Biochemist: Our target is a DUF411 domain-containing protein from Burkholderiales, and the binder is a nanobody. Residues are numbered sequentially along each chain.
Target sequence: MLRVGRAMAAGGVAWGLGAWPGWVGAQQRPQVEIWKGPSCECCHDWMAHLRRHGLDIGPVHDEGNTEARQRLGIPLRLGSCHTGWVMGYALEGHVPAEDVWRLLRERPDAAGLAVPGMPVGSPGMDGAAYQGRRDPFAVLLVDRQGRTRVWRQVG
Starting binder sequence: QVQLVESGGGSVQAGGSLRLSCAASGSSISKYVVGWYRQAPGKQRELVAAISNNGQTLYADFVKGRFTISRDNAKNTVYLQMNSLKPEDTAVYYCKALLAYYDSSVKKYSYWGQGTQVTVSS

Predicted structure:
């Protein structure tokens, strides 16, 4: 008996469970636009970190990040291997997702956050090759004039 | 320079709805990330929802699907639709616009409205 086609109501059942339009928590995740060098593995690991913590990745530009860093208001001295942009804020370097969420929640009058360089143990600098080593680092809040204060001390 | 005026507040019984408006003048709201904040007596101001210049949204956990932020750039206005209101939603609601791009010549990047009262009675 070939009535399998009448089980097409199964699509309606899946429709009710996974795609309910009233889910506020299922609305778009904030997307981080990325500028990085073309072969930056720690940048990819950082992006994976963001995805694991409720952020999404928007356009990715792999022509380097020097122009974007400057245009988005982060001084060269605070530079790292990648620059992000999310909901009005620049993210320079291996900024932990929890600091990004705090930034988006508090929305200070600032250009964004920076983790200068590539500190060992920061997100994307913490794979097995680092053998669990974690150097202390600061997440810096960067104001519109390029001045900094400590947003959070890690380690 | 942008000026922001909130409206649509008022008194409503629990379970009711209100629609708040944040009307901008002096500049296009399209340049800004806009947030709704609230402040209850004796509490610090807290984010309720934000909408980016390109339409991405973010909601505080306490919203739990009850509120919807939206923007209408043609009307130069951002809205907060507030459904299933509870007495704990009672607060003054403010909108804030933050410039969505960097310009080193700009001295002021954020602007607040004056607030609109929302009162939810049980």
How does the starting design sit?

Structural biologist: Through all three CDR loops plus one framework residue, Leu47, which packs on target Arg105. In CDR2, Leu58 rests on a greasy patch of target Met87, Trp101 and Leu104. Ser52 also touches Met87, and Gln56 hydrogen-bonds to the backbone of target Gln31. Val33 in CDR1 packs on target Met87 and Arg107. In CDR3, Lys96 hydrogen-bonds to the backbone of Arg107, Leu98 lies on Tyr89, Tyr102 on Leu72 and Gly73, and Tyr109 on Arg144. The structures and the effects on binding are all computed estimates, and no experiment has tested them.

Biochemist: Trial 1 is Leu58Tyr, in CDR2. Would it leave the nanobody binding the target any differently from the starting design, our current lead?

Structural biologist: Yes, far more weakly, by prediction. Leu58 packs on target Met87, Trp101 and Leu104. With tyrosine there, the model no longer settles on a reliable placement, so there are no new contacts to read. A plausible reason is that the bulkier ring, with its polar hydroxyl, suits this greasy patch less well than leucine. The starting design remains the lead.

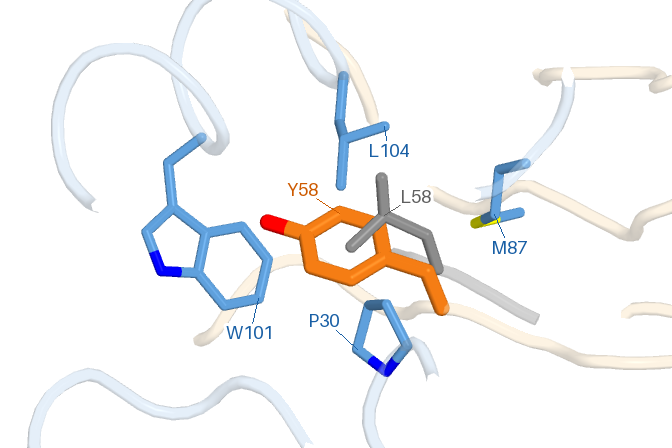
Binder change Leu58Tyr, with the old side chain in gray, the new one in orange and target residues Pro30, Met87, Trp101 and Leu104 in blue. Only one of the repeated predictions is pictured each time, with dashes for its possible hydrogen bonds; the text counts only contacts that most of the models share.

Biochemist: Trial 2 combines Ala50Glu + Ser52Phe in CDR2 with Ala100Gln in CDR3. How would you characterise the effect on binding?

Structural biologist: Unfavourable: predicted binding suffers badly. In the lead, Ala50 lightly touches target Met87 and Arg107, Ser52 packs on Met87, and Ala100 grazes Trp85 and Gly88. All three are small residues in close quarters, and all three become larger. Crowding is a fair guess, but the model gives no dependable pose for the variant, and the trial can't say which change does the harm. The lead stays as it was.

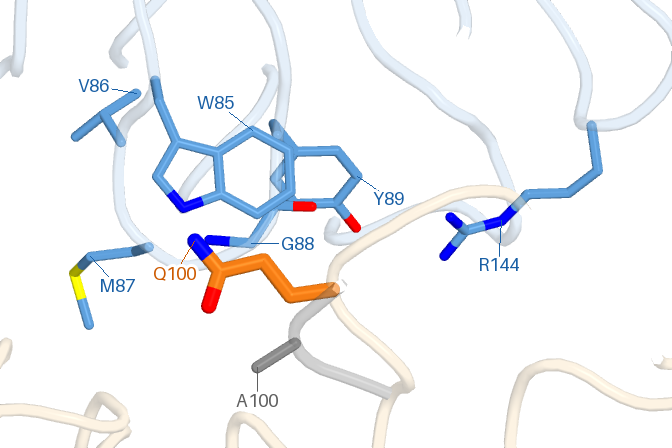
Binder change Ala100Gln, laid onto the earlier design's pose, near target residues Trp85, Met87, Gly88, Tyr89 and Arg144.

Biochemist: Trial 3 is Asn53Asp + Leu98Arg + Ser104Pro. Positive, negative or null for affinity?

Structural biologist: Positive, most likely, and by a large predicted margin. Positions 53 and 104 have no steady contact with the target before or after, so the visible difference is at 98, in CDR3. Leu98 only packs on target Tyr89. Arg98 keeps that packing and adds hydrogen bonds to the backbone of Gly88 and Ala110. The likely gain is a long polar side chain reaching partners that leucine can't bond, even though its positive charge sits near target Arg107 and Arg144. Still, the three changes came together, so the credit isn't proven to be Arg98's. All three carry forward in the new lead.

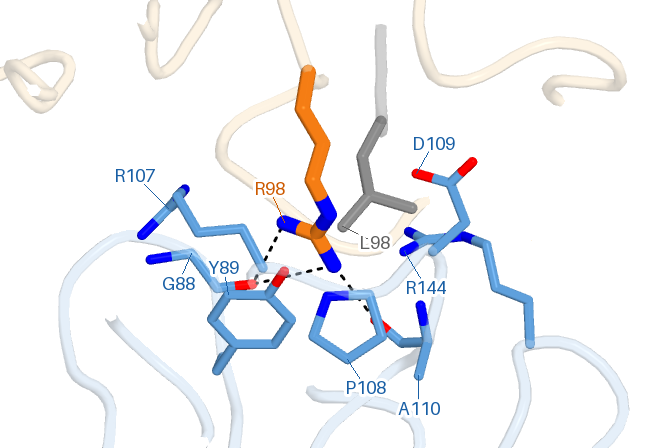
Binder change Leu98Arg, among target residues Gly88, Tyr89, Arg107, Pro108, Asp109, Ala110 and Arg144.

Biochemist: Trial 4 is Ser52Met + Tyr59Asn + Tyr109Trp. I'm worried it might wreck binding. Should I be?

Structural biologist: Yes, binding is predicted to worsen greatly. In the lead, Ser52 packs on target Met87 and Tyr109 on Arg144, while Tyr59 has no lasting contact. The variant has no trustworthy pose, so the contacts can't explain the loss or divide the blame. The lead from trial 3 is kept.

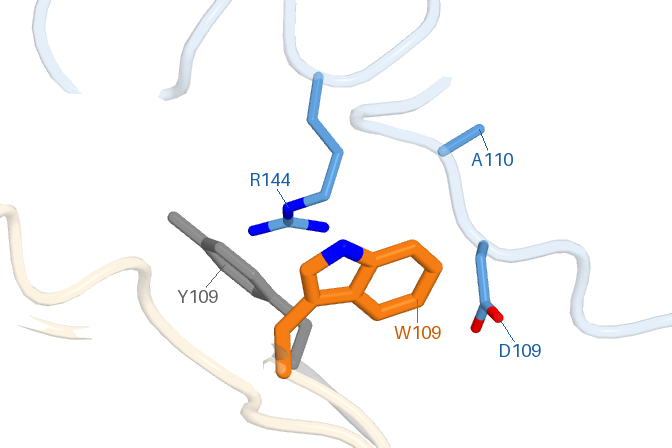
Binder change Tyr109Trp, laid onto the earlier design's pose, near target residues Asp109, Ala110 and Arg144.

Biochemist: Trial 5 is a single change in CDR3, Tyr102Pro. Stronger binder, weaker binder or no change?

Structural biologist: Stronger binder, by a plain predicted margin. Tyr102 packs on target Leu72, Gly73 and Arg144, whereas Pro102 keeps only Leu72. Its neighbour Tyr101, however, now packs on Leu72 and hydrogen-bonds to Trp85. Perhaps the smaller residue leaves room for that neighbour. Pro102 joins the lead.

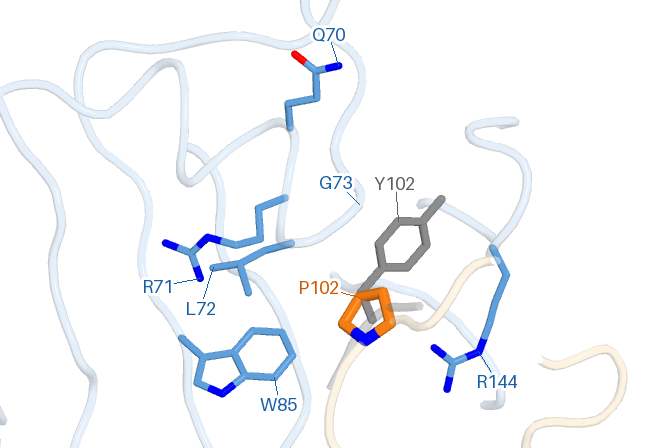
Binder change Tyr102Pro, with target residues Gln70, Arg71, Leu72, Gly73, Trp85 and Arg144.

Biochemist: Trial 6 stays in CDR3: Ala100Trp + Pro102Ser + Tyr109Glu. Does it reduce binding to the target?

Structural biologist: Yes, it reduces it sharply, according to the model. Trp100 gains packing on target Trp85, and Glu109 forms a salt bridge with Arg144, as opposite charges can. But Ser102 only grazes Leu72, the binder shifts, Leu58 loses Met87, and Tyr101 loses both Leu72 and Trp85. The new contacts apparently don't repay those losses, though the trial can't single out a culprit. The lead is unchanged.

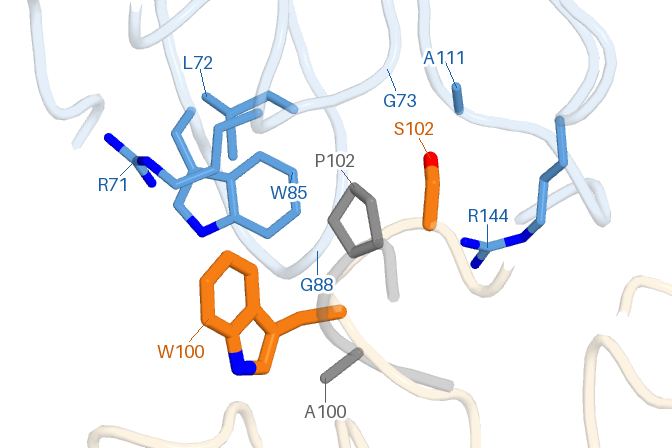
Binder changes Ala100Trp and Pro102Ser, near target residues Arg71, Leu72, Gly73, Trp85, Gly88, Ala111 and Arg144.

Biochemist: Trial 7 moves to CDR2 with Ala50Trp + Gly55Leu + Leu58His. Would this leave the nanobody binding any differently from the current lead?

Structural biologist: Yes, much more weakly, as predicted. The modelled binder takes up a different pose. Trp50 now packs on target Asp135 and Pro136 and hydrogen-bonds to the backbone of Pro136, far from Ala50's light touches on Met87 and Arg107. His58 has no steady contact, where Leu58 covers Met87, Trp101 and Leu104. Position 55 touches nothing lasting either way. Swapping a greasy side chain for a more polar one probably hurts at 58, but Trp50 may matter as much. The lead holds.

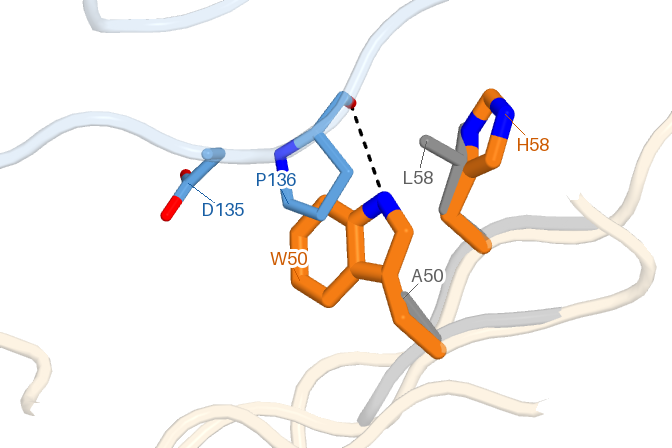
Binder changes Leu58His and Ala50Trp, with the old binder laid onto the new pose, near target residues Asp135 and Pro136.

Biochemist: Trial 8 is Arg98Ile + Tyr109Glu + Ser110His. How do you characterise its effect?

Structural biologist: Unfavourable: binding is predicted to suffer severely. Arg98 hydrogen-bonds to the backbone of target Gly88 and Ala110 and packs on Tyr89. Isoleucine's side chain can't make those hydrogen bonds, which may be part of the loss. Tyr109 packs on Arg144, and Ser110 brushes Asp109. With no reliable pose for the variant, the shares remain unknown. The lead keeps Arg98.

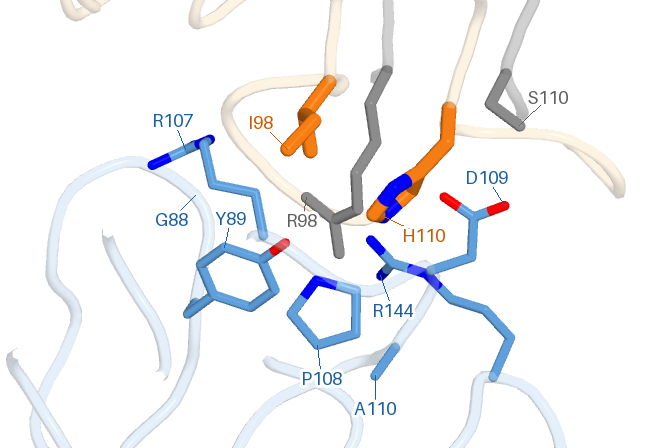
Binder changes Arg98Ile and Ser110His, near target residues Gly88, Tyr89, Arg107, Pro108, Asp109, Ala110 and Arg144.

Biochemist: Trial 9 is Thr57Gln in CDR2 with Tyr101Val + Tyr109Thr in CDR3. Positive, negative or null?

Structural biologist: Positive, most likely, by a plain predicted margin. The contacts don't explain it well. Thr57 gives up hydrogen bonds to target Gln28, made by both its backbone and its side chain, and Gln57 only skims Gln28 and Met87. Val101 keeps the packing on Trp85 but loses the hydrogen bond there and the packing on Leu72. Thr109 merely brushes Arg144, where Tyr109 packed. The one visible gain is Ala50 packing on Arg107. All three changes enter the lead together, with no way to rank them.

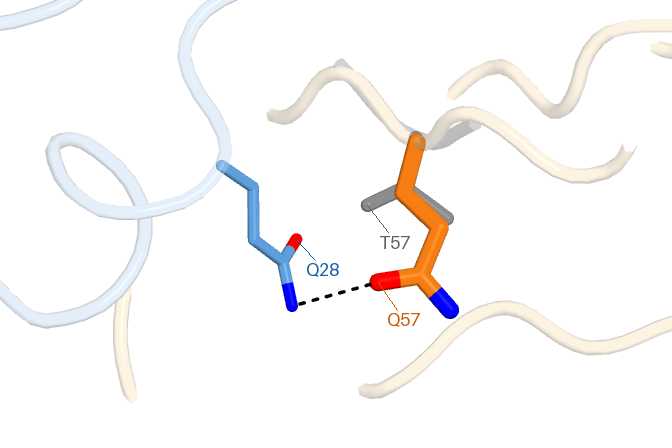
Binder change Thr57Gln, beside target residue Gln28.

Biochemist: Trial 10 is Gln56Asn + Leu99Pro + Ser110Asp. I'm worried this one might wreck binding. Should I be?

Structural biologist: Yes, a large drop is predicted. Gln56 packs on target Gln31 and hydrogen-bonds to its backbone, while the shorter Asn56 only grazes Gln31 and Met87. Leu99's backbone hydrogen bond to Arg144 disappears with proline. Asp110 places a negative charge near target Asp109, which is also negative. Any of these could contribute, and the trial doesn't separate them. The lead from trial 9 stands.

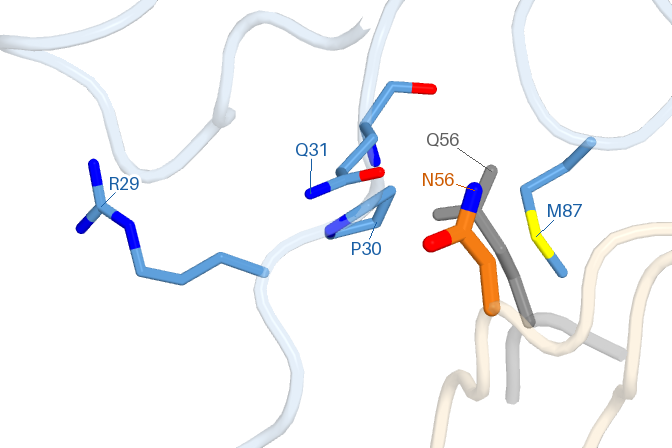
Binder change Gln56Asn, near target residues Arg29, Pro30, Gln31 and Met87.

Biochemist: Trial 11 is Val33Ile + Tyr59Phe + Val101Leu. Which bin: stronger, weaker or no change?

Structural biologist: Weaker binder, by a plain predicted margin. Locally, little looks wrong. Ile33 packs on target Met87, where Val33 makes only light contact, Phe59 gains a backbone-to-backbone hydrogen bond with Arg3, and Leu101 still packs on Trp85. The visible loss is Ala50's packing on Arg107, which hardly seems a full explanation. The lead is not replaced.

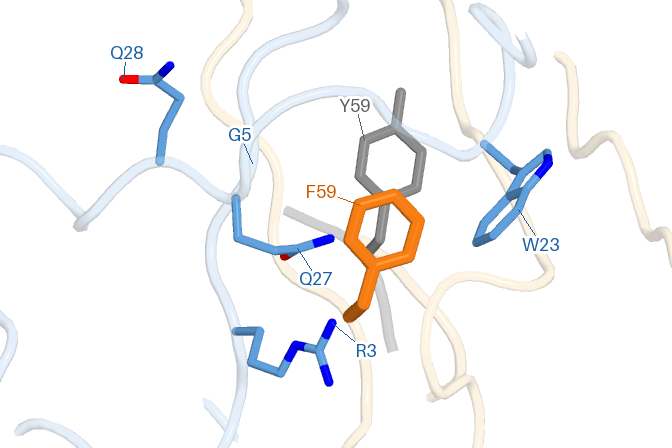
Binder change Tyr59Phe, near target residues Arg3, Gly5, Trp23, Gln27 and Gln28.

Biochemist: Trial 12 is Thr109Lys alone. Does it reduce binding to the target?

Structural biologist: Yes, it reduces it, plainly though not drastically, in the prediction. Thr109 only brushes target Arg144. Lys109 packs on it, and neighbouring Ser110 gains a hydrogen bond to it, while Ala50 loses its packing on Arg107. Lysine and arginine are both positively charged, so repulsion may outweigh the extra contact. Thr109 stays in the lead.

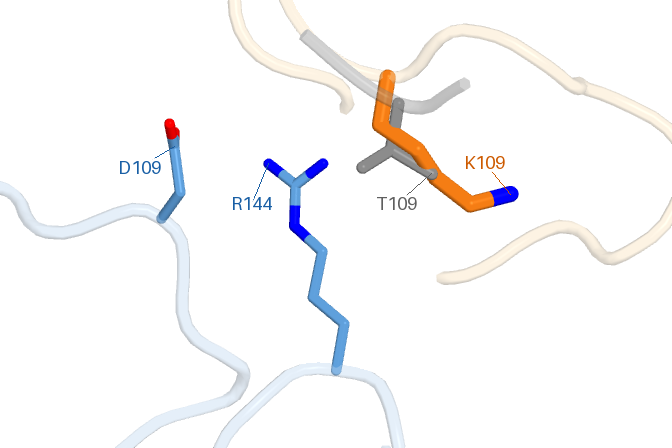
Binder change Thr109Lys, near target residues Asp109 and Arg144.

Biochemist: Trial 13 is Gln56Asn + Leu58Phe + Ala100Val. Would it bind any differently from the current lead?

Structural biologist: Yes, far more weakly, on the model's estimate. Gln56 holds target Gln31, Leu58 packs on Met87 and Leu104, and Ala100 lightly touches Trp85, Gly88 and Arg144. The variant yields no pose worth reading. Phenylalanine is greasy too, so if position 58 is to blame, size or shape would be the likelier issue, but the other two changes are equally open to suspicion. The lead is retained.

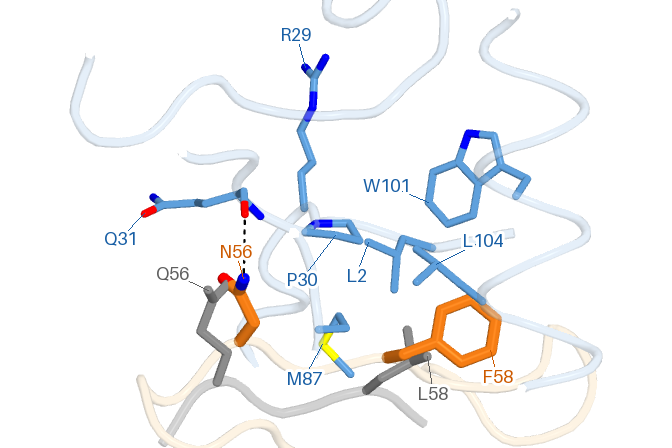
Binder changes Leu58Phe and Gln56Asn, near target residues Leu2, Arg29, Pro30, Gln31, Met87, Trp101 and Leu104.

Biochemist: Trial 14 is Arg98Tyr + Pro102Phe + Thr109Val, all in CDR3. What is the effect?

Structural biologist: Unfavourable: predicted binding falls steeply. Tyr98 still packs on target Tyr89 and bonds to the backbone of Ala110, but loses Gly88. Phe102 spreads over Leu72, Gly73, Ala111 and Arg144, and Val109 packs on Asp109 and Arg144. Meanwhile the binder shifts, and Leu47 and Ala50 lose Arg107, while Val101 loses Trp85. The larger residue at 102 may help push the loop away, but the changes aren't separated. The lead is untouched.

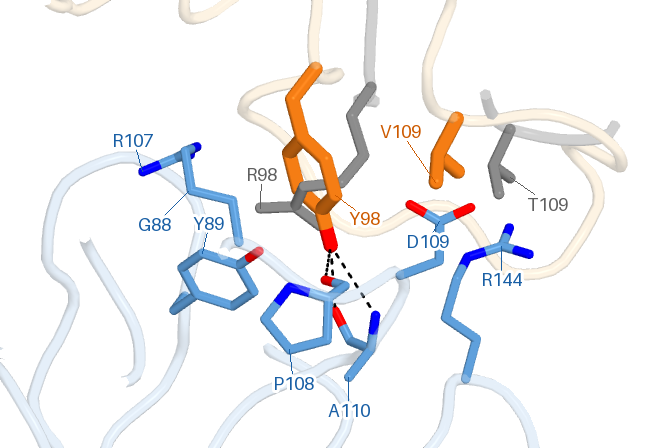
Binder changes Arg98Tyr and Thr109Val, near target residues Gly88, Tyr89, Arg107, Pro108, Asp109, Ala110 and Arg144.

Biochemist: Trial 15 is Pro102Trp by itself. Positive, negative or null for affinity?

Structural biologist: Negative, most likely, and strongly so. Pro102 packs on target Leu72 alone. Trp102 adds Gly73 and Arg144, yet the pose shifts, and Ala50 loses Arg107 and Val101 loses Trp85. Sheer bulk is the probable cause, since this is the only change. Pro102 remains.

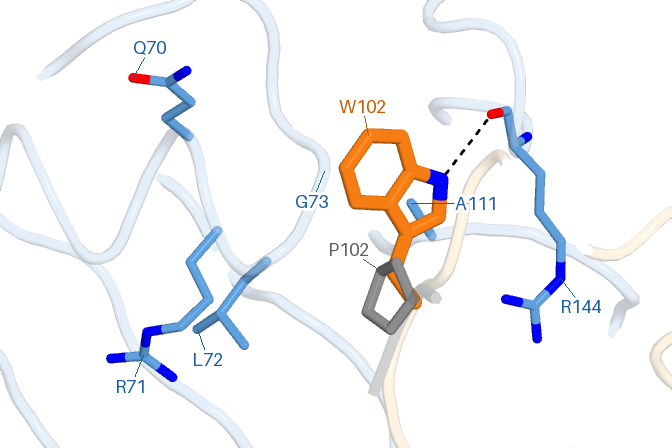
Binder change Pro102Trp, near target residues Gln70, Arg71, Leu72, Gly73, Ala111 and Arg144.

Biochemist: So which design comes out best overall?

Structural biologist: The lead from trial 9, which carries the changes of trials 3, 5 and 9. It is predicted to bind far better than the starting design, and its modelled pose is a confident one.
Final binder sequence: QVQLVESGGGSVQAGGSLRLSCAASGSSISKYVVGWYRQAPGKQRELVAAISDNGQQLYADFVKGRFTISRDNAKNTVYLQMNSLKPEDTAVYYCKARLAVPDPSVKKTSYWGQGTQVTVSS

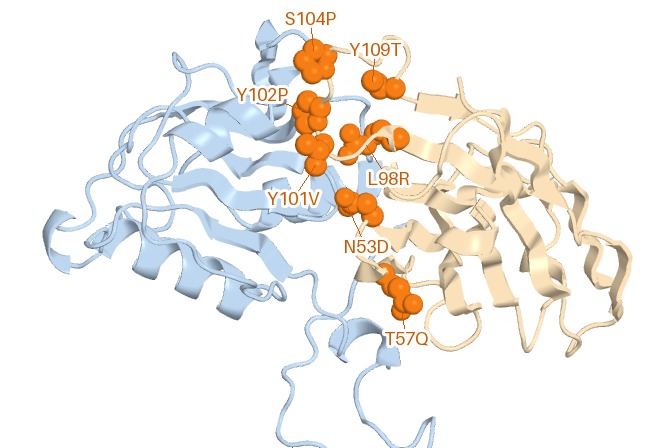
The whole final complex, with the target in pale blue, the binder in pale orange and the side chains that differ from the start as orange spheres.

Biochemist: What does this target want from a binder?

Structural biologist: The predictions favor leucine at 58, against target Met87 and Leu104. Tyrosine alone fails there, and histidine and phenylalanine fail in company. They favor arginine at 98, bonding to the backbone of Gly88 and Ala110 while lying on Tyr89. Every trial that removes it does far worse, though always alongside other changes.

At 102 they favor compact proline on Leu72. Tryptophan alone is much worse, and serine and phenylalanine appear only in losing combinations. Gln56 looks worth keeping for its hold on Gln31, as both trials with asparagine lose badly, again in combinations. Small residues at 50, 52 and 100 also seem sensible, because every larger replacement sits in a losing set.

Near Arg144, threonine at 109 is in the best design, and adding lysine's positive charge is predicted to hurt. Valine at 101 keeps contact with Trp85, but its own contribution is unproven.

The broader caution is that extra contacts are no guarantee. Trp102 and Lys109 each touch more of the target locally, and each is predicted to bind worse. It pays to check whether a change keeps the rest of the interface in place.